# Mutational analysis of an antibody interface with a DUF3892 domain-containing protein

The target, a DUF3892 domain-containing protein, had the sequence: MAEKWADYLISKVRYNDEHTHITHVYVHVDKGDTVGDGTSETRQWVVNKIDGSYTFYTIYKGDDGKWKKGQKVVKDRVNGTNYLTTRPNGTSKDNLENLPEY

The starting binder, an antibody Fv, had the sequence: VH: EVQLVQSGAEVKKPGSSVKVSCKASGGTFSNYAVSWVRQAPGQGLEWMGGIISILGTTNYAQKFQGRVTITADESTSTAYMELSSLRSEDTAVYYCAREGLPDPSGSEYDDSWGQGTLVTVSS VL: NFMLTQPHSVSESPGKTVTISCTRSSGSINLEFVYWYQQRPGSAPTTVIYRTSYRLSGVPDRFSGSIDSSSNSASLTISGLKTEDEADYYCQSYDDSTNAPVFGGGTKLTVL

Predicted structure:
Amino acid sequence: MAEKWADYLISKVRYNDEHTHITHVYVHVDKGDTVGDGTSETRQWVVNKIDGSYTFYTIYKGDDGKWKKGQKVVKDRVNGTNYLTTRPNGTSKDNLENLPEY
Amino acid sequence: EVQLVQSGAEVKKPGSSVKVSCKASGGTFSNYAVSWVRQAPGQGLEWMGGIISILGTTNYAQKFQGRVTITADESTSTAYMELSSLRSEDTAVYYCAREGLPDPSGSEYDDSWGQGTLVTVSS
Amino acid sequence: NFMLTQPHSVSESPGKTVTISCTRSSGSINLEFVYWYQQRPGSAPTTVIYRTSYRLSGVPDRFSGSIDSSSNSASLTISGLKTEDEADYYCQSYDDSTNAPVFGGGTKLTVL
């Protein structure tokens, strides 16, 4: 039985044309037993949910074709701009690991 | 190694304007946020505003909205802060600082501060 | 809007440990990262701690940052105090409603 990992799960990312920052993510509701249908959401939508105390994790397909728990998604604010990252070891990332792009 | 080199000290009259420059020597502002922070004599640090050139955005502290203008010239690697309608309470050391932006590949956290520019406002 | 409150001054002897607090007046201290800056007399500030607990490259490991959710505060801890640590220390976080940095009032550390 899959335990609930977070309120929301992110499976894919979209960058701007210059590939300098994330613009959108593909988000699913964590239903515990299943991963819900996905929708494309903006970076700011995710930031607003995090500020509202909702949790986000990345997910990925393992070699067995099953969803695997990734890393917790956090915001990283630089000046007036929020970036999304997984818990880095002190590096300045605007990525969600190696999630596929869409 | 980058050095943020600021323009020299200035003495200004009330009601005038000052424009302080901040040049990234040995570096750039392309993938950096630039902030302006001031410090009145014997006082703490106060954020004034900043610019992120690759996003084309500026952000100003509410206290300074309407009096401060922050720009950057990418071709000269120089940022500017202009403060208008100067008052005696604007007497302070003005610092620029740059902070590396998060990027898709990830990089070590990187920041640096300029040496400061004293602006004295007196009649 | 919120304030970050620091003690005005702290002092301690060389070789000892000092902790400088930074208390957030409203909203959770966990809401945003906390940064710590050192400013020696006559000099520009330098970053010591970023993202609450990470040391900037070149900062000695006797400097550490932490948070305490129960007191709604962040702390800079300096162990093995040296006379060169005598400086002003500022904490900084962000106001999520205005997207602006907010600095604490600063703490003068004296090493006696």

The site centred on a hairpin-like stretch of the target from Val74 to Thr85, turning at Asn79 and Gly80. Around it lay the loop following Thr85, Tyr15, the His19–Ile22 loop, and the helical residues Asp51 and Glu97. Antibody residues carry the prefix H: (heavy) or L: (light) and are numbered sequentially along each chain, while target residues have no prefix. However plausible, all structures and binding effects described here were computed, not measured.

## The tip of CDR-H3 and the light-chain flank

The H:Asp103Tyr mutant was predicted to improve on the starting design. Aspartate had made only backbone hydrogen bonds, to Ser92 and Asp94. With tyrosine the pose shifted, and the new residue lay against His21, Ile22, Tyr83 and Glu97 while hydrogen-bonding to the Leu84 backbone. H:Val34 and H:Ser35 also gained hydrogen bonds to Asn79. A large aromatic ring probably suited this partly hydrophobic pocket, and the mutation was carried forward.

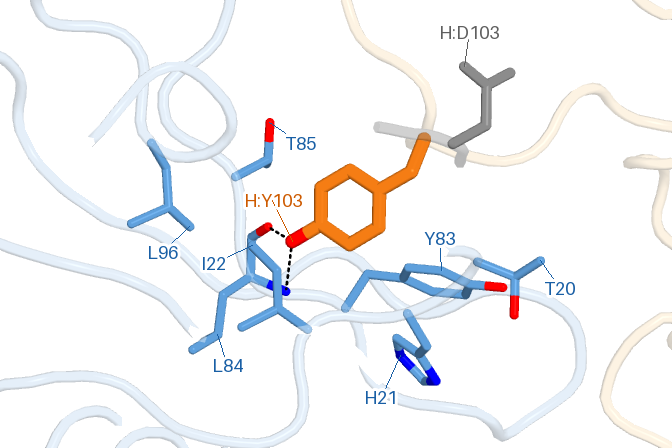
H:Asp103Tyr, with the old side chain in gray, the new one in orange and target residues, including His21, Ile22, Tyr83 and Leu84, in blue. In every panel, a dashed line is a polar contact in that particular model; the text follows the consensus of the predictions, so the two can differ.

Predicted binding was impaired by L:Phe33Tyr, which was set aside. This CDR-L1 phenylalanine had rested against Asp76, and tyrosine kept that contact while also reaching Arg87. The contacts did not explain the decline.

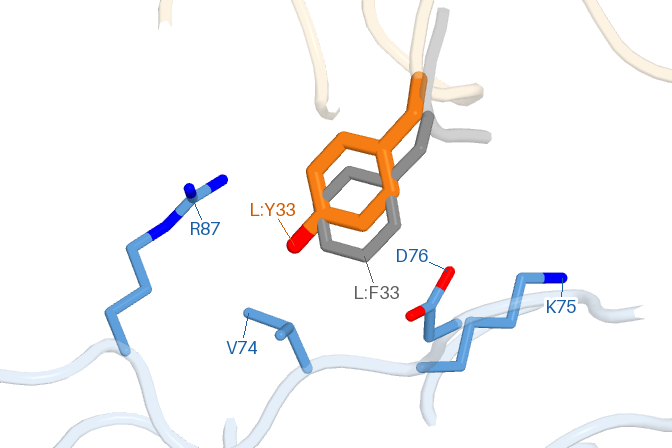
L:Phe33Tyr beside Val74, Lys75, Asp76 and Arg87.

H:Tyr103Gly was computed to be strongly unfavorable. It removed the ring that had met His21, Ile22, Tyr83 and Glu97, and the antibody could no longer be placed reliably. Lost packing and a more flexible loop may both have contributed.

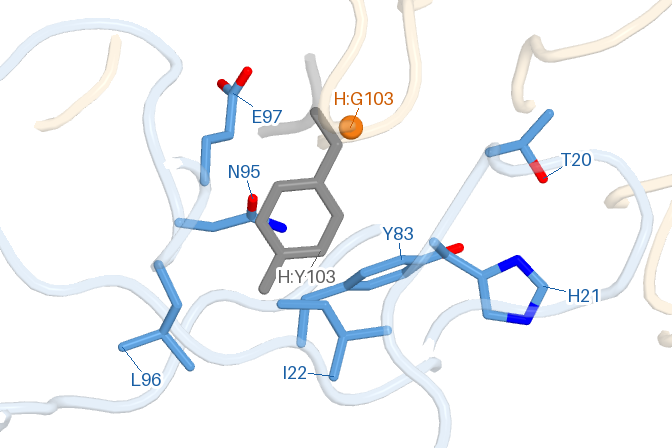
H:Tyr103Gly with His21, Ile22, Tyr83 and Glu97.

## The body of CDR-H3

The H:Ser105Asn mutant looked like an improvement in the model and was retained. Serine had touched Glu97, whereas asparagine had no persistent target contact. Nearby, H:Tyr103 gained contacts with Tyr15 and Thr20 but lost its hydrogen bond to Leu84, and H:Pro102 left Val78. The benefit was probably indirect, arising from how the loop seated the tyrosine.

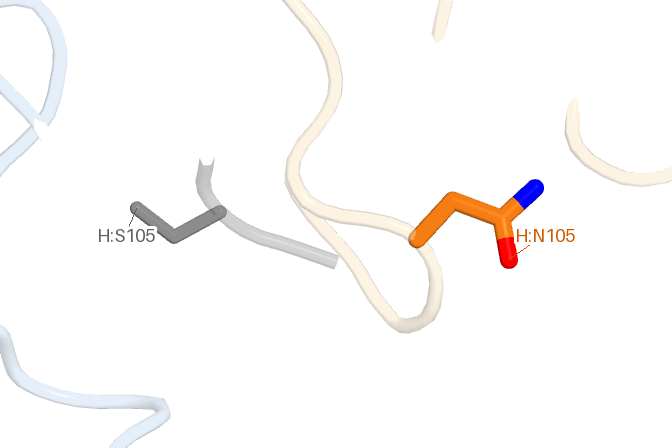
H:Ser105Asn, with the old binder superposed on the new pose and no target residue near enough to draw.

Binding was predicted to be severely impaired by H:Tyr109Leu. The tyrosine had only grazed Arg87, yet the leucine design had no dependable binding mode. So slight a contact could not account for this, and the ring may instead have supported the loop itself.

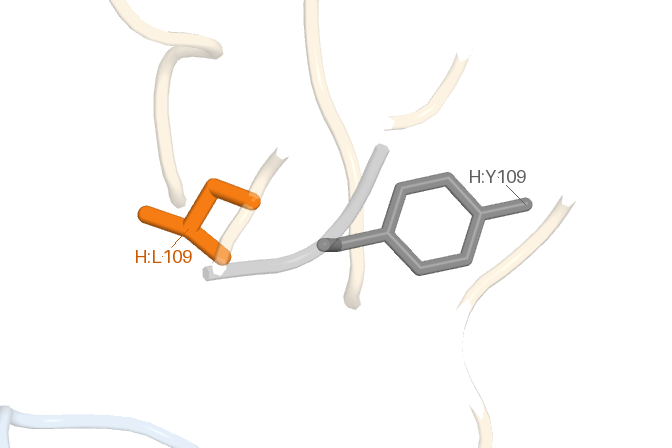
H:Tyr109Leu, with no target residue near enough to draw.

H:Leu101Val was highly unfavorable in the prediction. Leucine had lain against Tyr83, and no convincing complex emerged with valine. The shorter, β-branched side chain may have fallen short of that ring or altered the loop's shape.

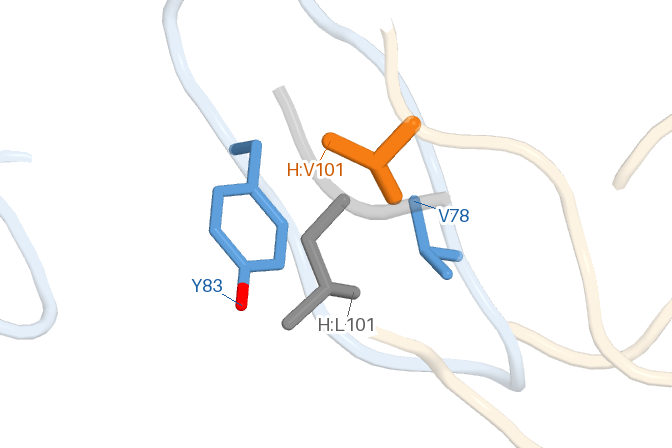
The H:Leu101Val variant superposed on the earlier pose, beside Val78 and Tyr83.

## The basic patch and the Tyr83 pocket

The L:Glu32Leu mutant was predicted to be a large step backward. The CDR-L1 glutamate had formed salt bridges with Lys75 and Arg77, and leucine left the antibody's placement uncertain. Pairing with these basic residues apparently outweighed any repulsion from nearby Asp51.

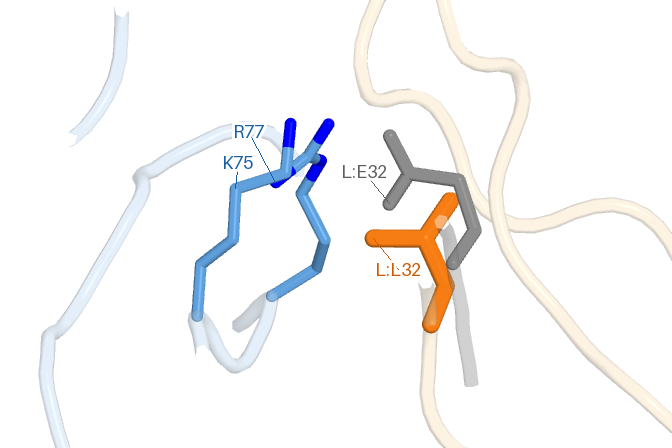
L:Glu32Leu with Lys75 and Arg77.

Modelled binding improved with L:Tyr94Trp, which joined the two heavy-chain mutations in the best design so far. This CDR-L3 tyrosine had contacted Arg77 and hydrogen-bonded to its backbone. Tryptophan gave up that bond but spread across Arg77, Asn79 and Gly80, suggesting that the broader ring covered the turn better. Asn79 also exchanged its hydrogen bonds with H:Val34 and H:Ser35 for one with the H:Gly50 backbone.

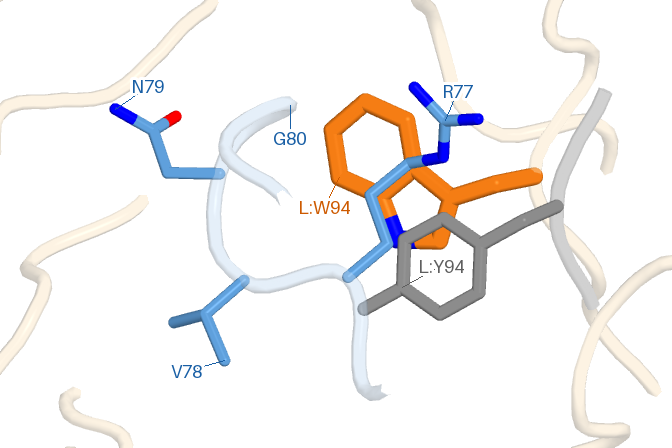
L:Tyr94Trp beside Arg77, Val78, Asn79 and Gly80.

H:Tyr103Thr was computed to be markedly unfavorable. Tyrosine had by now contacted Tyr15, Thr20, His21, Ile22, Tyr83 and Glu97, with a hydrogen bond to the Ile22 backbone. Threonine merely brushed Thr20, and the pose shifted. A hydroxyl on a short side chain seemed unable to replace the ring.

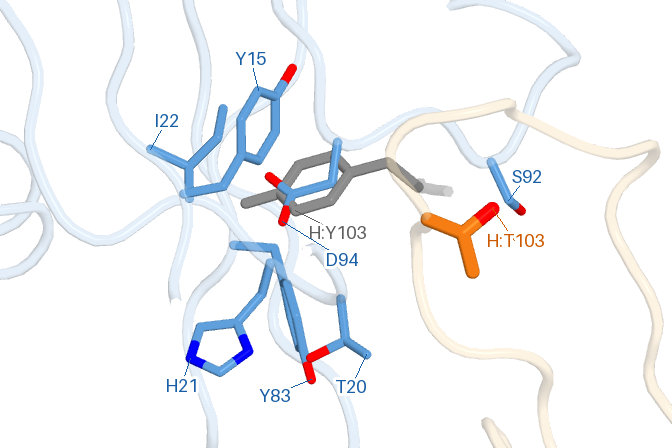
H:Tyr103Thr with Tyr15, Thr20, His21, Ile22 and Tyr83.

The L:Glu32Tyr mutant looked far worse in the model than the best design so far. Both salt bridges disappeared, tyrosine found no stable contact, and the L:Leu31 backbone lost its hydrogen bond to Lys75. As with leucine, neutral bulk appeared to be a poor substitute for negative charge.

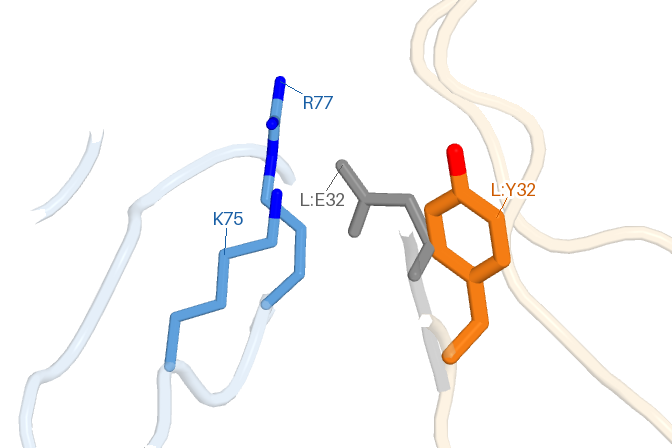
L:Glu32Tyr with Lys75 and Arg77.

Predicted binding fell sharply with H:Tyr103Gln. The tyrosine's pocket contacts gave way, in a shifted pose, to backbone hydrogen bonds with Ser92 and Asp94, while H:Pro104 settled against Tyr15 and Thr20. This resembled the starting arrangement, implying that a flexible polar side chain could not hold the pocket.

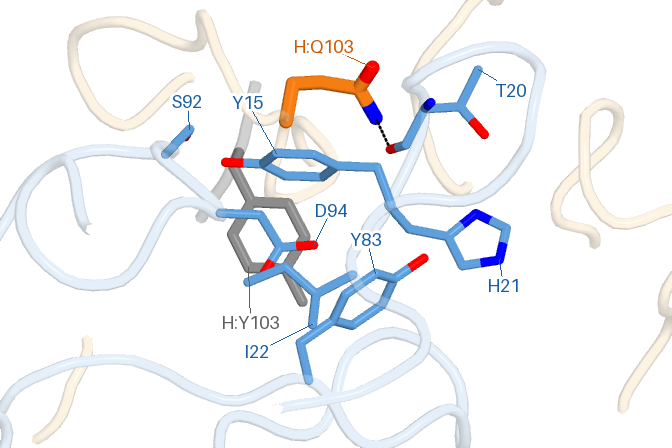
H:Tyr103Gln with Tyr15, Thr20, Tyr83, Ser92 and Asp94.

## CDR-H2 at the Asn79 turn

H:Thr57Tyr was predicted to be strongly unfavorable. Both residues only skimmed Asn79 and Thr81, so the local contacts offered no explanation. Farther away, L:Asn99 lost its hold on Arg77 and Gly80, and L:Tyr50 left Pro88, possibly because the added bulk disturbed the overall fit.

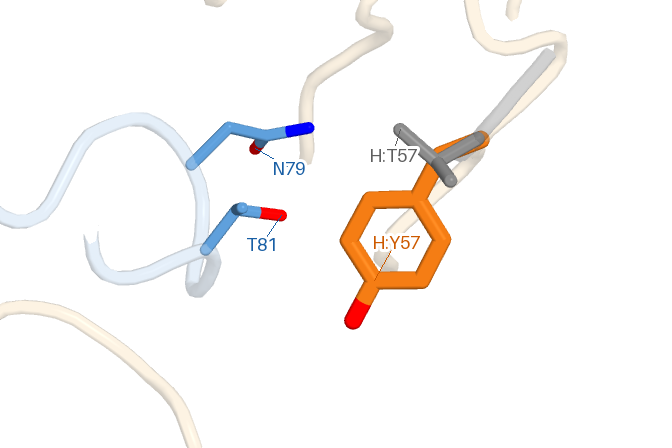
H:Thr57Tyr near Asn79 and Thr81.

The H:Ile52Val mutant was modelled as a major setback. Isoleucine had touched Val78 and Asn79, but valine reached only Asn79. Hydrogen bonds from H:Asn59 to the Asn79 backbone and from L:Tyr35 to Asp76 were also lost. Isoleucine's extra carbon probably completed a close hydrophobic fit against Val78.

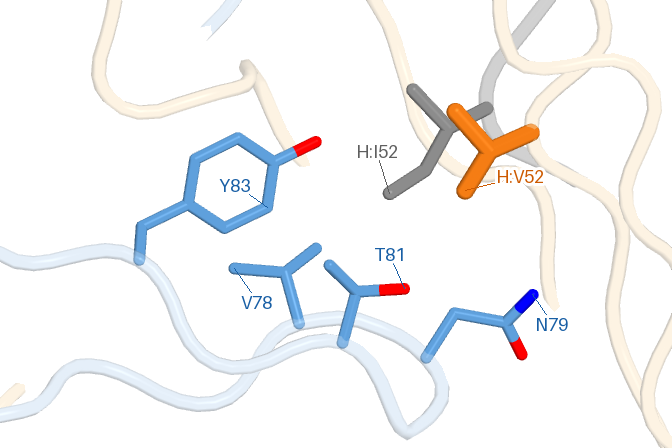
H:Ile52Val with Val78, Asn79, Thr81 and Tyr83.

## The Lys75–Val78 strand and the Pro88 loop

Binding was expected to be greatly weakened by L:Glu32Arg. Arginine still touched Lys75 and Arg77, but it placed a positive charge where glutamate had formed salt bridges. Together with the leucine and tyrosine designs, this pointed to a need for an acidic side chain.

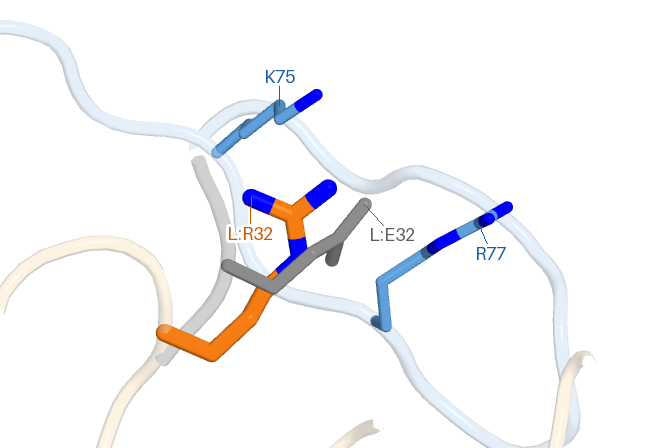
L:Glu32Arg with Lys75 and Arg77.

L:Trp94Gln was computed to be very unfavorable. Glutamine contacted Arg77 and hydrogen-bonded to its backbone, much as the original tyrosine had, but no longer covered Asn79 and Gly80. Across the three residues, covering the turn appeared to matter more than making that bond.

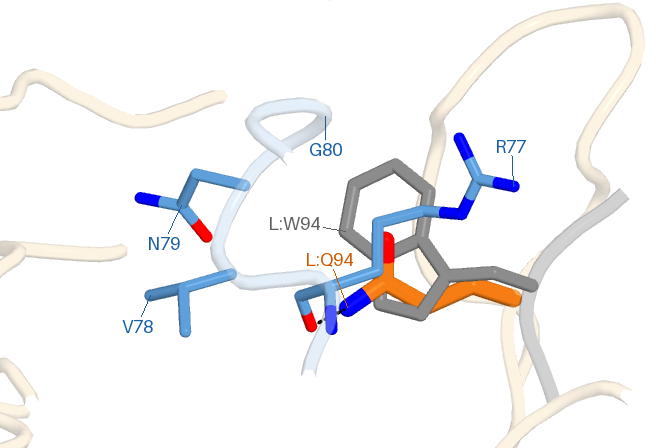
L:Trp94Gln beside Arg77, Val78, Asn79 and Gly80.

The L:Asp96Trp mutant looked much poorer in the prediction. Tryptophan kept the aspartate's contact with Arg77 but could not form its salt bridge, and L:Asn99 lost its hydrogen bond to the same arginine. Arg77 seemed to need a charged partner on this part of CDR-L3 more than another ring.

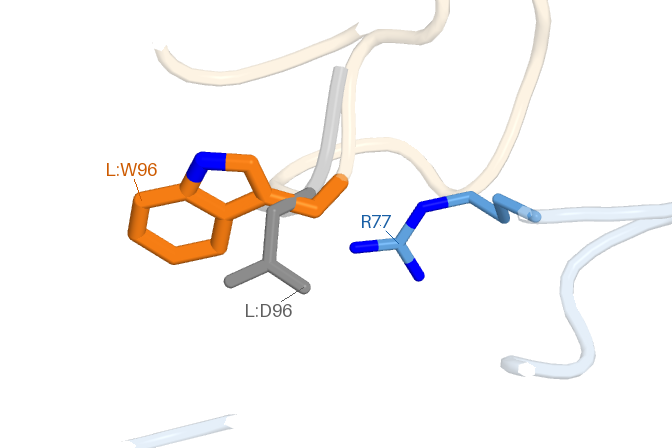
L:Asp96Trp beside Arg77.

Modelled binding was severely impaired by H:Glu99Leu. This CDR-H3 glutamate had rested on Val78, close to the similarly charged Asp76. Although leucine removed that apparent repulsion, it yielded no trustworthy pose. The target contacts did not explain this, and the glutamate may have had a structural role within the antibody.

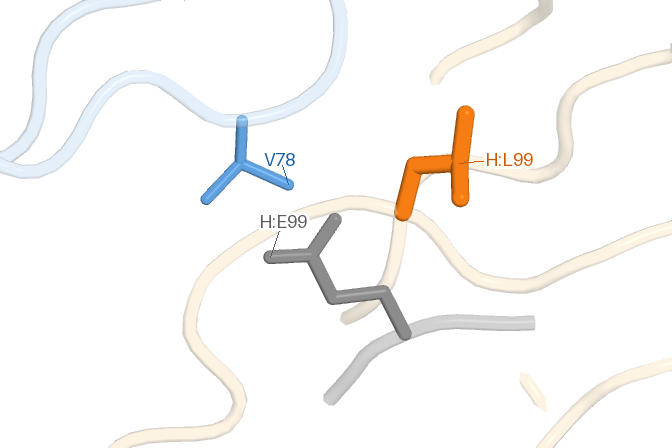
The H:Glu99Leu variant superposed on the earlier pose, beside Val78.

L:Tyr54Phe had no appreciable predicted effect and was not adopted. The CDR-L2 tyrosine had leaned on Pro88, whereas phenylalanine made no lasting contact. Neither the hydroxyl nor this peripheral contact appeared to contribute much.

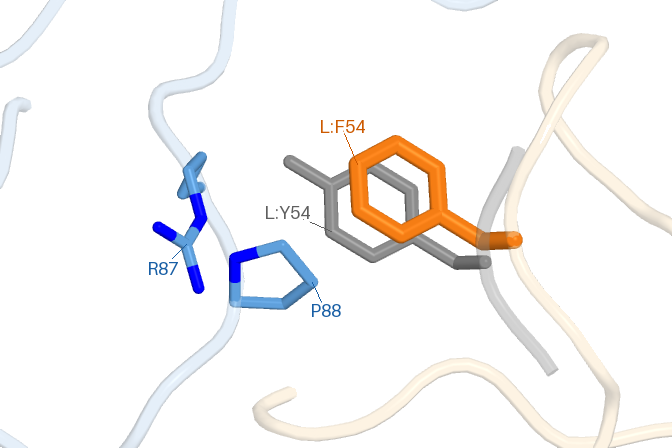
L:Tyr54Phe near Arg87 and Pro88.

## The interface favored by the predictions

The best design overall, H:Asp103Tyr + H:Ser105Asn + L:Tyr94Trp, was predicted to bind far better than the starting antibody, with a confidently modelled interface.

Its sequence was: VH: EVQLVQSGAEVKKPGSSVKVSCKASGGTFSNYAVSWVRQAPGQGLEWMGGIISILGTTNYAQKFQGRVTITADESTSTAYMELSSLRSEDTAVYYCAREGLPYPNGSEYDDSWGQGTLVTVSS VL: NFMLTQPHSVSESPGKTVTISCTRSSGSINLEFVYWYQQRPGSAPTTVIYRTSYRLSGVPDRFSGSIDSSSNSASLTISGLKTEDEADYYCQSWDDSTNAPVFGGGTKLTVL

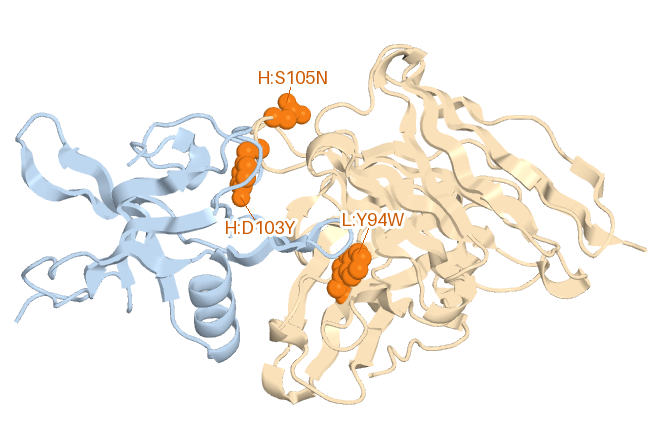
The whole final complex, with the target in pale blue, the binder in pale orange and the mutated side chains as orange spheres.

The predictions favored two aromatic anchors: H:Tyr103 in the pocket lined by Tyr15, Thr20–Ile22, Tyr83 and Glu97, and L:Trp94 across Arg77 and the Asn79–Gly80 turn. They also favored acidic partners for the basic patch, with L:Glu32 bridging Lys75 and Arg77, and L:Asp96 pairing with Arg77. The surface at Val78 and Tyr83 was better served by H:Ile52 and H:Leu101 than by the shorter valine. H:Asn105, H:Tyr109 and H:Glu99 were preferred over the alternatives tried, perhaps because they shaped CDR-H3, while L:Tyr54 tolerated loss of its hydroxyl.

By the same predictions, the changes to avoid were smaller, non-aromatic residues at either anchor, neutral or positive replacements for the acids facing Lys75 and Arg77, and shortened hydrophobic contacts. Aromatic bulk was not favored everywhere, since tyrosine in place of either H:Thr57 or L:Phe33 was expected to weaken binding.